# A nanobody interface on a Veg family protein

A histidine on a helix lay at the center of the site studied here, on a Veg family protein from Bacillota. The binder was a nanobody of 113 residues. All structures and outcomes below were computed by a structure prediction model, and none was measured in an assay.

Target sequence: MGKSNITDIRQHLEGHVGNKVQISANKGRKRIVLQEGVLESTYPCVFMVRVKEDRGSYEHQVTYMYSDVLTEDVVIEFV

Starting nanobody: QVQLQESGGGLVQPGGSLRLSCAASGTTVRYIGMGWYRQAPGKERELVASILRNLPPNYAESVEGRFTISRDNVKNTLYLQMNSLKPEDTAMYYCRDFRSGSWGQGTQVTVSS

This is the structural model for those sequences.
Amino acid sequence: MGKSNITDIRQHLEGHVGNKVQISANKGRKRIVLQEGVLESTYPCVFMVRVKEDRGSYEHQVTYMYSDVLTEDVVIEFV
Amino acid sequence: QVQLQESGGGLVQPGGSLRLSCAASGTTVRYIGMGWYRQAPGKERELVASILRNLPPNYAESVEGRFTISRDNVKNTLYLQMNSLKPEDTAMYYCRDFRSGSWGQGTQVTVSS
């Protein structure tokens, strides 16, 4: 299939690699913040956010799917 | 199913301006993002600009500073303000809704003296 809804989201995020982001989940009518970090990289189906914890003494990556952004299960915002 | 109708294309001289519109209608779906794409003869369709809910716009490098994407949420209409047009901007311009994956039928932009 030449049509892919997630490609549009990936292309949009590629333009913002390096930006600080907030990732949230929609739970019922509430939005719950999951992570804050830096949009580090984009891959065909997923993107990665680098998260610093404990005043930057610990860093790790968290992976999110573009499909979850498409369905709004995950909301990404710039901060 | 969302239906998209582009308008505002035409013939314009280099340095001119056009404003494209994309009216969305049909079955209501939640908006998450939309984009403008273009396809010149013999080339692949390429992203021009996109706007995603809660994020700043994204632009192709070739149009940065000259084009502005925006959306009227009340009218469900996407816009592309194109300034300082160049012959290489000549293409069929398409609107796409990211949630549904729908495309419009396109509007022709021709930049020629």
């Amino acid at each position: 299939m030449g049509k892919s809804n997630i490609t549009d989201i990936r292309q949009h995020l590629e333009g913002h690699v390096g930006n600080k982001v907030q990732i949230s989940a929609n739970k019922g009518r509430k939005r719950i913040v999951l992570q804050e970090g830096v949009l580090e990289s984009t891959y065909p189906c997923v993107f990665m956010v680098r998260v610093k914890e404990d005043r930057g003494s610990y860093e790790h990556q968290v992976t999110y799917m573009y499909s979850d952004v498409l369905t709004e299960d995950v909301v990404i915002e710039f901060v | 199913q969302v239906q998209l109708q582009e308008s505002g294309g035409g013939l314009v001289q280099p340095g001119g301006s056009l404003r494209l519109s994309c009216a969305a209608s049909g079955t209501t779906v939640r908006y998450i993002g939309m984009g403008w794409y273009r396809q010149a003869p013999g080339k692949e369709r390429e992203l021009v600009a996109s706007i995603l809910r809660n994020l700043p716009p994204n632009y192709a490098e070739s149009v940065e500073g000259r084009f502005t994407i925006s959306r009227d949420n009340v009218k469900n209409t996407l816009y592309l303000q194109m300034n300082s047009l160049k012959p290489e901007d000549t293409a069929m311009y398409y609107c796409r809704d990211f949630r549904s994956g729908s495309w419009g039928q396109g509007t022709q932009v021709t930049v020629s003296s």

Residues are numbered sequentially along each chain, without an antibody numbering scheme. The central histidine, target His12, met Ser50, Leu52 and neighboring residues of the binder's CDR2 loop, while framework residues Tyr37 and Leu47 reached target Asp8 and Gln11. Each mutant carried two substitutions in the binder and was compared with the working design, the best sequence up to that point.

## Glu72 and the strand around Phe78

The first mutant combined p.Arg30Glu and p.Leu55Tyr. Arg30, in CDR1, had formed a salt bridge with target Glu72, and Leu55, in CDR2, had rested against target His12, Ile76, Glu77 and Phe78. The pair was predicted to impair binding severely and was discarded. No reliable complex emerged, but the glutamate may have repelled Glu72, and the rigid tyrosine may have fitted the strand poorly.

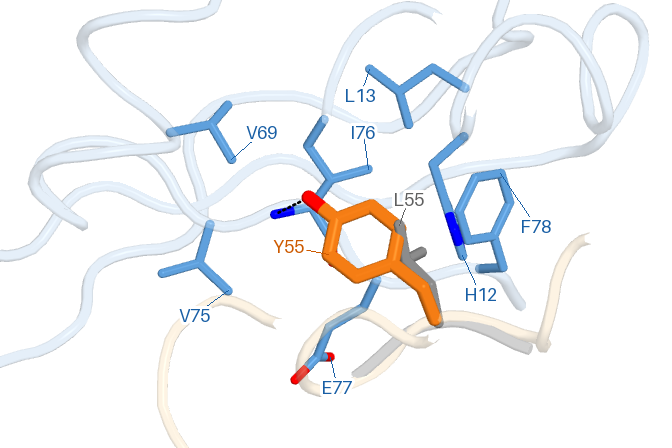
Binder p.Leu55Tyr near target His12, Ile76, Glu77 and Phe78, with the old side chain gray, the new one orange and target residues blue. Dashes in these pictures mark polar contacts in a single prediction; the description keeps to bonds found in a majority of the models.

Next, p.Leu55Met altered the same strand contact, while p.Arg96Lys replaced a CDR3 arginine salt-bridged to target Asp8. This mutant was predicted to improve binding and became the working design. Lys96 preserved the bridge, Met55 kept the strand contacts while exchanging His12 for target His16, and binder Arg53 gained a bridge to Glu72. The unbranched, flexible methionine may have followed the surface better, although neither substitution was tested alone.

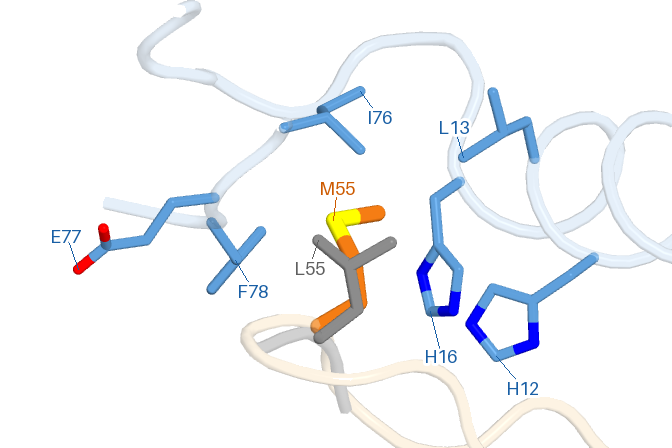
Binder p.Leu55Met beside target His12, His16, Ile76, Glu77 and Phe78.

## The helix face at His12

Binder Leu52 lay against target His12, and Arg99 in CDR3 formed hydrogen bonds with target Asn5 and the backbone of Leu70. Replacing them through p.Leu52Tyr and p.Arg99Gln was computed to be strongly unfavorable, so both were dropped. Tyr52 reached target Val69 as well as His12, while Gln99 kept only the Leu70 bond. The ring may have been awkward to accommodate, or the change at 99 may have contributed.

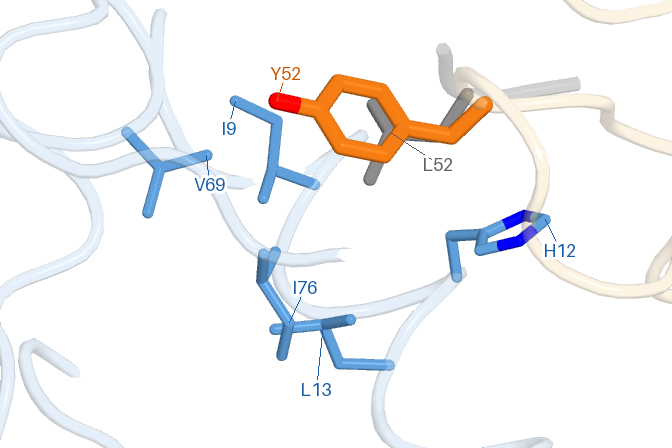
Binder p.Leu52Tyr among target Ile9, His12, Leu13, Val69 and Ile76.

Another mutant paired p.Leu52Asn, at the His12 contact, with p.Pro56Glu. Pro56 had hydrogen-bonded through its backbone to target His12 and His16 and nestled against His16 and Phe78. These substitutions were expected to hurt greatly and were not kept. The model could not place the binder with confidence, plausibly because polar groups had replaced two nonpolar contacts and the loop had lost a proline's rigidity.

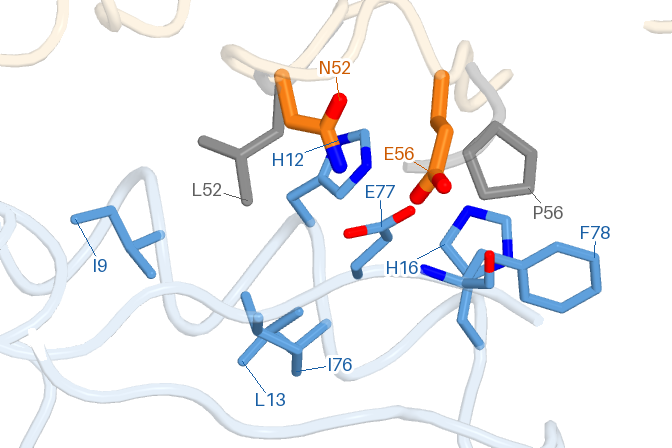
Binder p.Pro56Glu and p.Leu52Asn, laid onto the earlier pose near target His12, His16 and Phe78.

The substitutions p.Arg53Lys and p.Phe98Trp changed the CDR2 partner of target Glu72 and a CDR3 ring that touched target Asp8. Together they were expected to help, and both entered the working design. Lys53 retained the salt bridge. Trp98 kept its predecessor's backbone bond to Asn5 and extended across Asp8, Ile9 and His12, although Arg99 lost its own Asn5 bond. Broader coverage of the helix by the indole ring was the likeliest explanation.

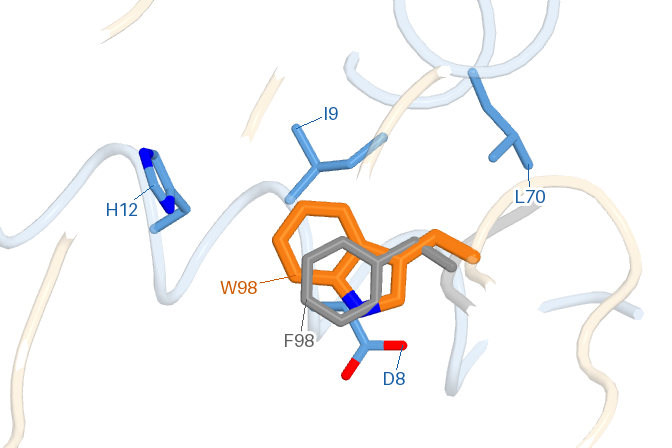
Binder p.Phe98Trp beside target Asp8, Ile9, His12 and Leu70.

## CDR1 and the CDR2 turn

With p.Arg30Leu and p.Pro56Met, nonpolar side chains replaced the arginine bridging to target Glu72 and the proline against target His16 and Phe78. The computed effect was highly unfavorable, and the working design stood. Leu30 only grazed Glu72, and Met56 kept the backbone bonds and the Phe78 contact but no longer lay against His16. Losing either the charge pair or the proline's shape could have been responsible.

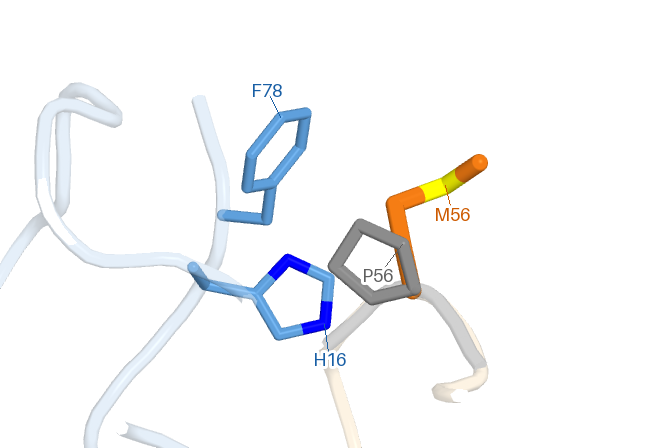
Binder p.Pro56Met beside target His16 and Phe78.

A further mutant joined p.Thr28Ser, at a CDR1 position without steady target contact, to p.Met55Leu. By then Met55 spanned target His16, Val21, Ile76, Glu77 and Phe78. Binding was predicted to be greatly impaired, and the mutant was set aside. Ser28 still made no steady contact, while Leu55 shifted toward His12 and gave up His16, Val21 and Glu77. The Arg30 salt bridge also disappeared, as did a backbone hydrogen bond between binder Asn54 and target Phe78, suggesting a disturbance of both loops.

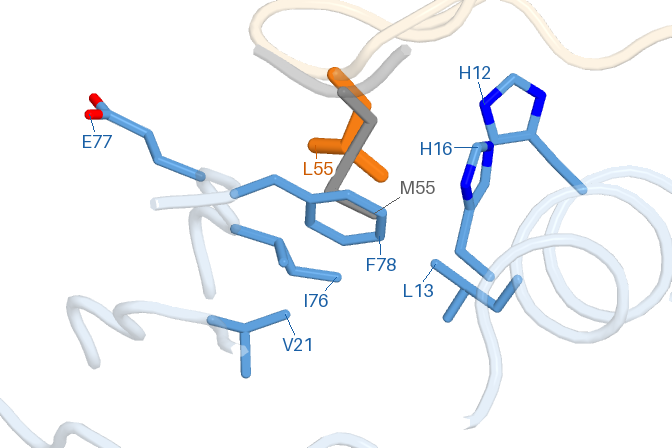
Binder p.Met55Leu among target His12, His16, Val21, Ile76 and Phe78.

## CDR3 and the start of the helix

Binder Ile51 in CDR2 and Gly101 in CDR3 merely brushed target His12 and Asn5, respectively. The mutant carrying p.Ile51Leu and p.Gly101Asp was computed to be favorable, and both substitutions were carried forward. Leu51 remained peripheral, but Asp101 hydrogen-bonded to target Ser4 and lay against Asn5. A short polar side chain probably suited this polar end of the helix, where glycine had little to offer.

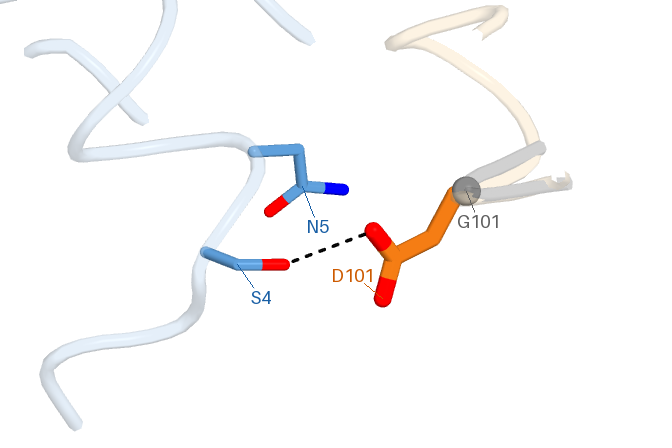
Binder p.Gly101Asp beside target Ser4 and Asn5.

The His12 contact was then changed by p.Leu52Phe, alongside p.Arg99Gln at the residue bonded to the backbone of target Leu70. A large impairment of binding was predicted, and neither was retained. Phe52 touched target Ile9, His12, Leu13, Val69 and Ile76, yet Gln99 lost the Leu70 bond, Asn54 its bond to Phe78, and Met55 its contact with Val21. The ring may have gained its contacts by displacing the rest of CDR2. Both mutants with a ring at 52 also carried Gln99, however, so the effects could not be separated.

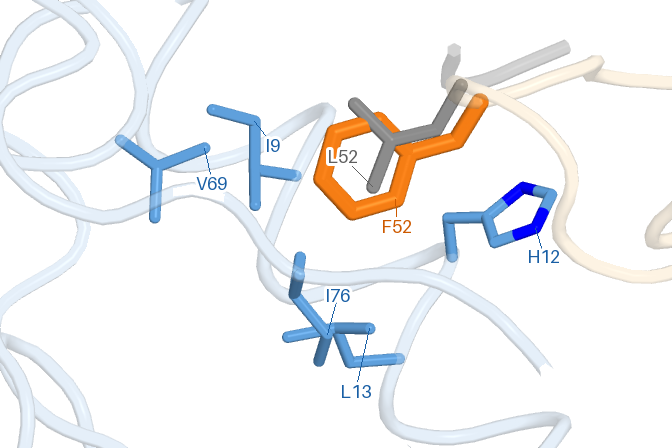
Binder p.Leu52Phe among target Ile9, His12, Leu13, Val69 and Ile76.

In the next mutant, p.Leu51His changed a marginal contact with target His12, and p.Trp98Asp replaced the indole covering target Asp8, Ile9 and His12. This combination was expected to hurt badly and was rejected. No dependable pose was found. Aspartate would have removed a broad nonpolar surface and put a negative charge near Asp8, while histidine might have disturbed the base of CDR2.

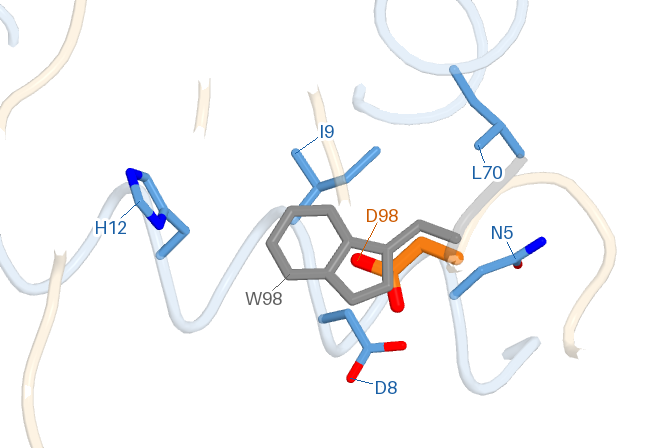
Binder p.Trp98Asp, laid onto the earlier pose near target Asp8, Ile9 and His12.

The pair p.Arg99Asp and p.Asp101Asn altered the residues hydrogen-bonded to target Leu70 and Ser4. Predicted binding was essentially unchanged, so the working design stayed. Asn101 kept the Ser4 and Asn5 contacts, suggesting that hydrogen bonding mattered more there than charge. Asp99 lost the Leu70 bond, but binder Arg30 took it up, and Leu52 gained target Leu13. Arginine at 99 thus appeared dispensable, at least in this combination.

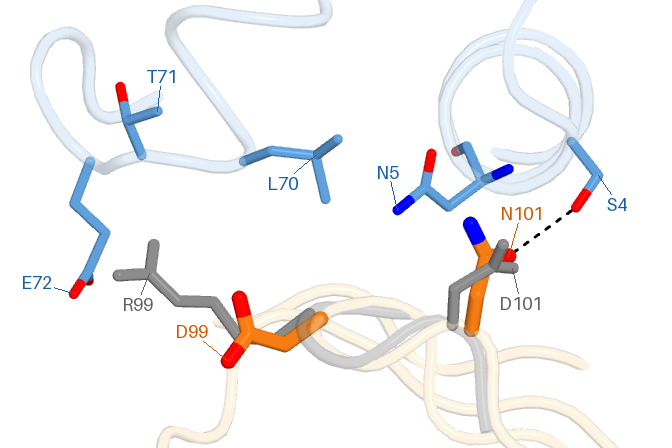
Binder p.Asp101Asn and p.Arg99Asp near target Ser4, Asn5, Leu70 and Glu72.

## Side chains flanking His12

Two starting residues returned with p.Met55Leu and p.Trp98Phe, replacing the methionine that stretched from target His16 to the strand and the tryptophan across the helix. The mutant was computed to be unfavorable and was not adopted. Leu55 lost target His16 and Val21, Phe98 lost Ile9 and His12, and the Asn54 backbone bond to Phe78 vanished. Both replacements seemed to lack the necessary reach. The contacts did not fully explain why the earlier p.Met55Leu mutant had fared worse still.

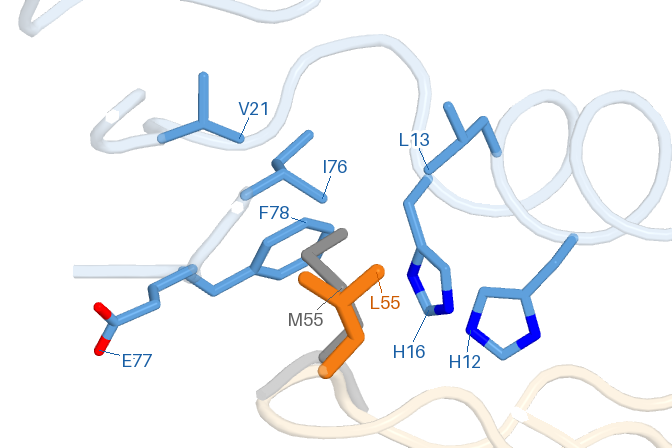
Binder p.Met55Leu near target His16, Val21, Ile76, Glu77 and Phe78.

When p.Leu52Ile accompanied p.Trp98Phe, both substitutions fell on residues touching target His12. They were predicted to impair binding and were discarded. Ile52 added target Ile9, but Phe98 again withdrew from Ile9 and His12. Met55 moved toward His12 and Leu13, leaving His16, Val21 and Glu77. The extra contact at 52 apparently did not compensate for the smaller ring and the shifted methionine.

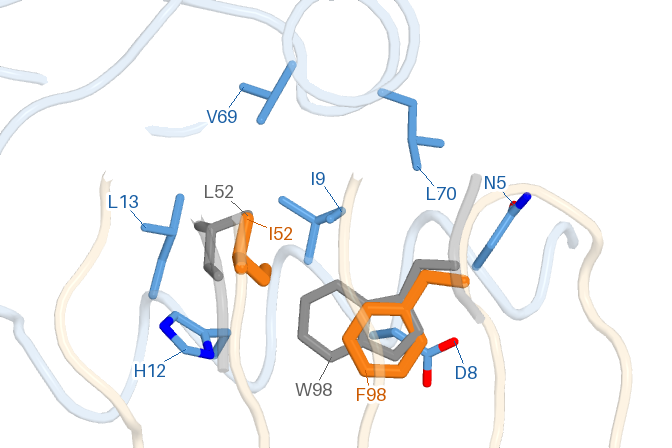
Binder p.Trp98Phe and p.Leu52Ile around target Asp8, Ile9 and His12.

Another mutant combined p.Ile32Phe, at a CDR1 residue resting on target Glu72, with p.Trp98Tyr on the helix face. It was expected to hurt, and the working design remained. Phe32 turned to target Ile9, Val69 and Leu70, while Tyr98, like phenylalanine, lost Ile9 and His12. Met55 again left His16 and Val21, and Asn54 lost its Phe78 bond. A single ring at 98 seemed unable to match the indole, though Phe32 may have contributed.

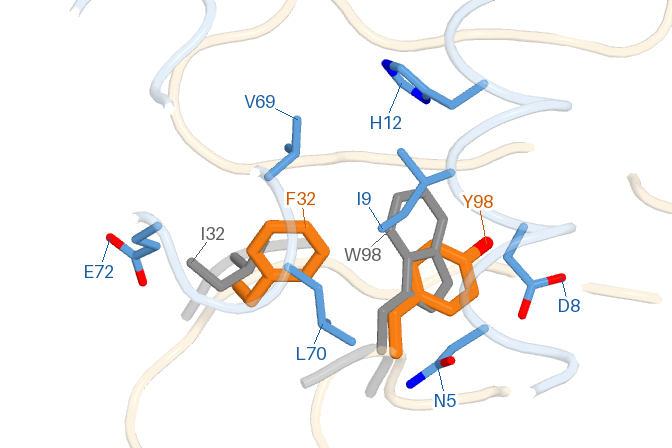
Binder p.Trp98Tyr and p.Ile32Phe near target Asp8, Ile9, His12, Leu70 and Glu72.

## Along CDR2

The substitution p.Leu52Asn, against target His12, was next paired with p.Asp101Tyr, at the contact with target Ser4 and Asn5. The result was computed to be very unfavorable, and both were dropped. As with the previous Asn52 mutant, the binder had no trustworthy placement. The recurrence pointed to an amide being poorly suited to this largely nonpolar patch, although a bulky Tyr101 could also have interfered.

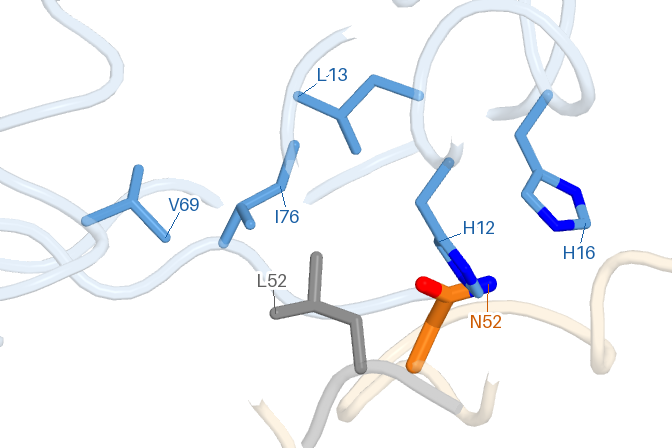
Binder p.Leu52Asn, laid onto the earlier pose near target His12, Leu13, Val69 and Ile76.

Then p.Leu52Arg replaced the His12 contact together with p.Asn54Gln. Asn54 had touched target Glu77 and paired backbone to backbone with Phe78. This mutant was predicted to impair binding sharply and was not kept. Its pose was too uncertain for contacts to be assigned, but a long, charged side chain at 52 was probably difficult to bury.

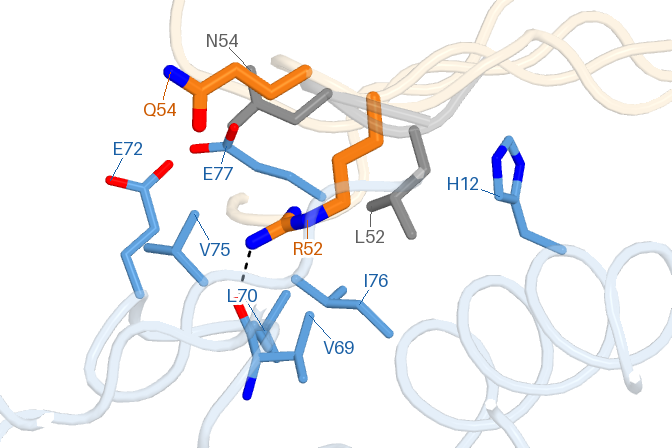
Binder p.Leu52Arg and p.Asn54Gln near target His12, Val69, Ile76 and Glu77.

The same contacts, with target His12 and the strand, were changed by p.Leu52Glu and p.Asn54Ile. These were expected to hurt severely, leaving the working design in place. Again no convincing complex formed. Burying a charge of either sign at 52 was probably costly, and branched isoleucine may have resisted a turn that asparagine allowed.

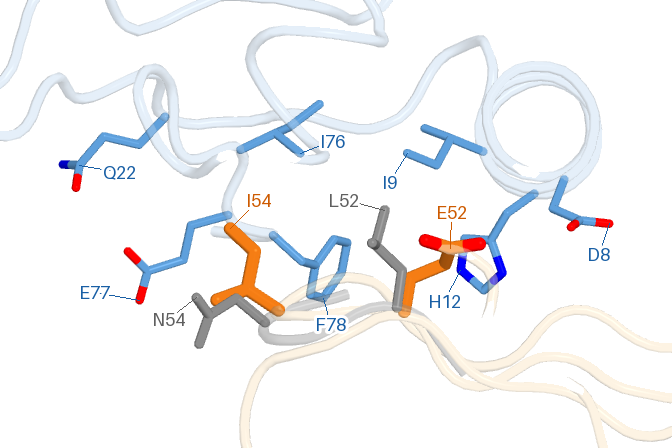
Binder p.Asn54Ile and p.Leu52Glu, laid onto the earlier pose near target His12, Glu77 and Phe78.

The substitutions p.Met55Trp and p.Pro57Leu replaced the methionine spanning target His16, Val21 and the Phe78 strand, and a proline whose backbone bonded to His16. Their computed effect was strongly unfavorable, and they were rejected. Trp55 touched target His12, Leu13, His16, Leu39, Ile76 and Phe78 and hydrogen-bonded to the Ile76 backbone, while Arg99 gained a bridge to Glu72. However, positions 56 and 57 both lost their bonds to His16, and Asn58 lost its bond to target Gln11. Added bulk or the missing proline had probably distorted the loop.

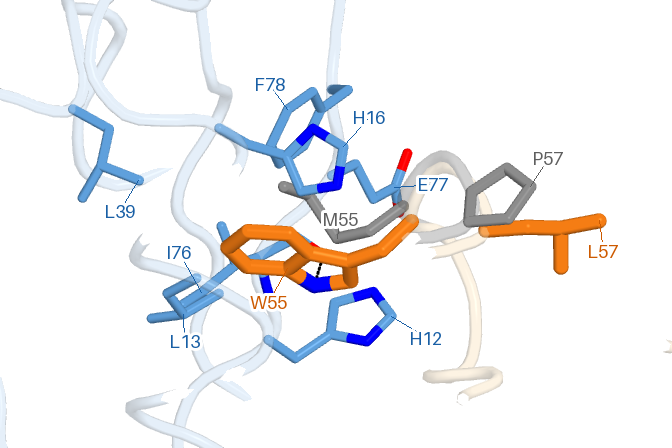
Binder p.Met55Trp and p.Pro57Leu near target His12, His16, Leu39, Ile76 and Phe78.

## The assembled interface

The best design carried p.Ile51Leu, p.Arg53Lys, p.Leu55Met, p.Arg96Lys, p.Phe98Trp and p.Gly101Asp. It was predicted to improve binding greatly over the starting nanobody, and its interface was modelled with confidence.

Final nanobody: QVQLQESGGGLVQPGGSLRLSCAASGTTVRYIGMGWYRQAPGKERELVASLLKNMPPNYAESVEGRFTISRDNVKNTLYLQMNSLKPEDTAMYYCKDWRSDSWGQGTQVTVSS

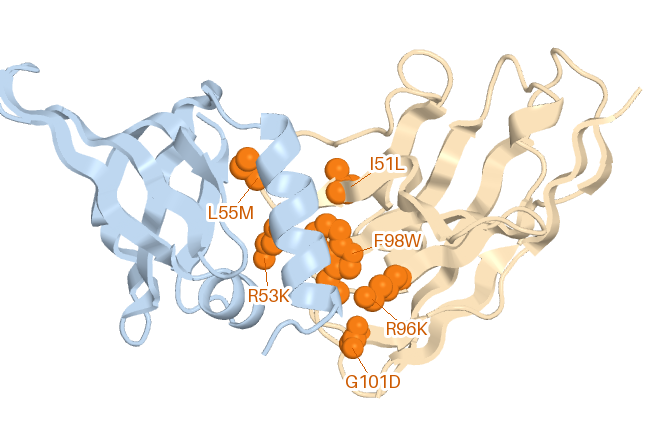
The whole final complex, with the target pale blue, the binder pale orange and side chains that differ from the start as orange spheres.

Because substitutions came in pairs, preferences at single positions remained inferences. The predictions favored enclosing target His12 with binder Ser50, Leu52, Asn58 and Trp98, whose broad indole also covered Asp8 and Ile9. They favored flexible Met55 between His16 and the strands, with Asn54, Pro56 and Pro57 supplying backbone hydrogen bonds to Phe78 and the histidines. Around this core, they favored positive side chains at 30 and 53 for Glu72 and at 96 for Asp8, and a short hydrogen-bonding residue, aspartate or asparagine, at 101 for Ser4.

The predictions disfavored mutants with polar, charged or aromatic residues at 52, aromatic rings at 55, smaller side chains at 98, or replacements for Arg30, Asn54 or either proline. Extra contacts from a larger side chain brought no predicted benefit when the CDR2 loop lost its hydrogen bonds to the target.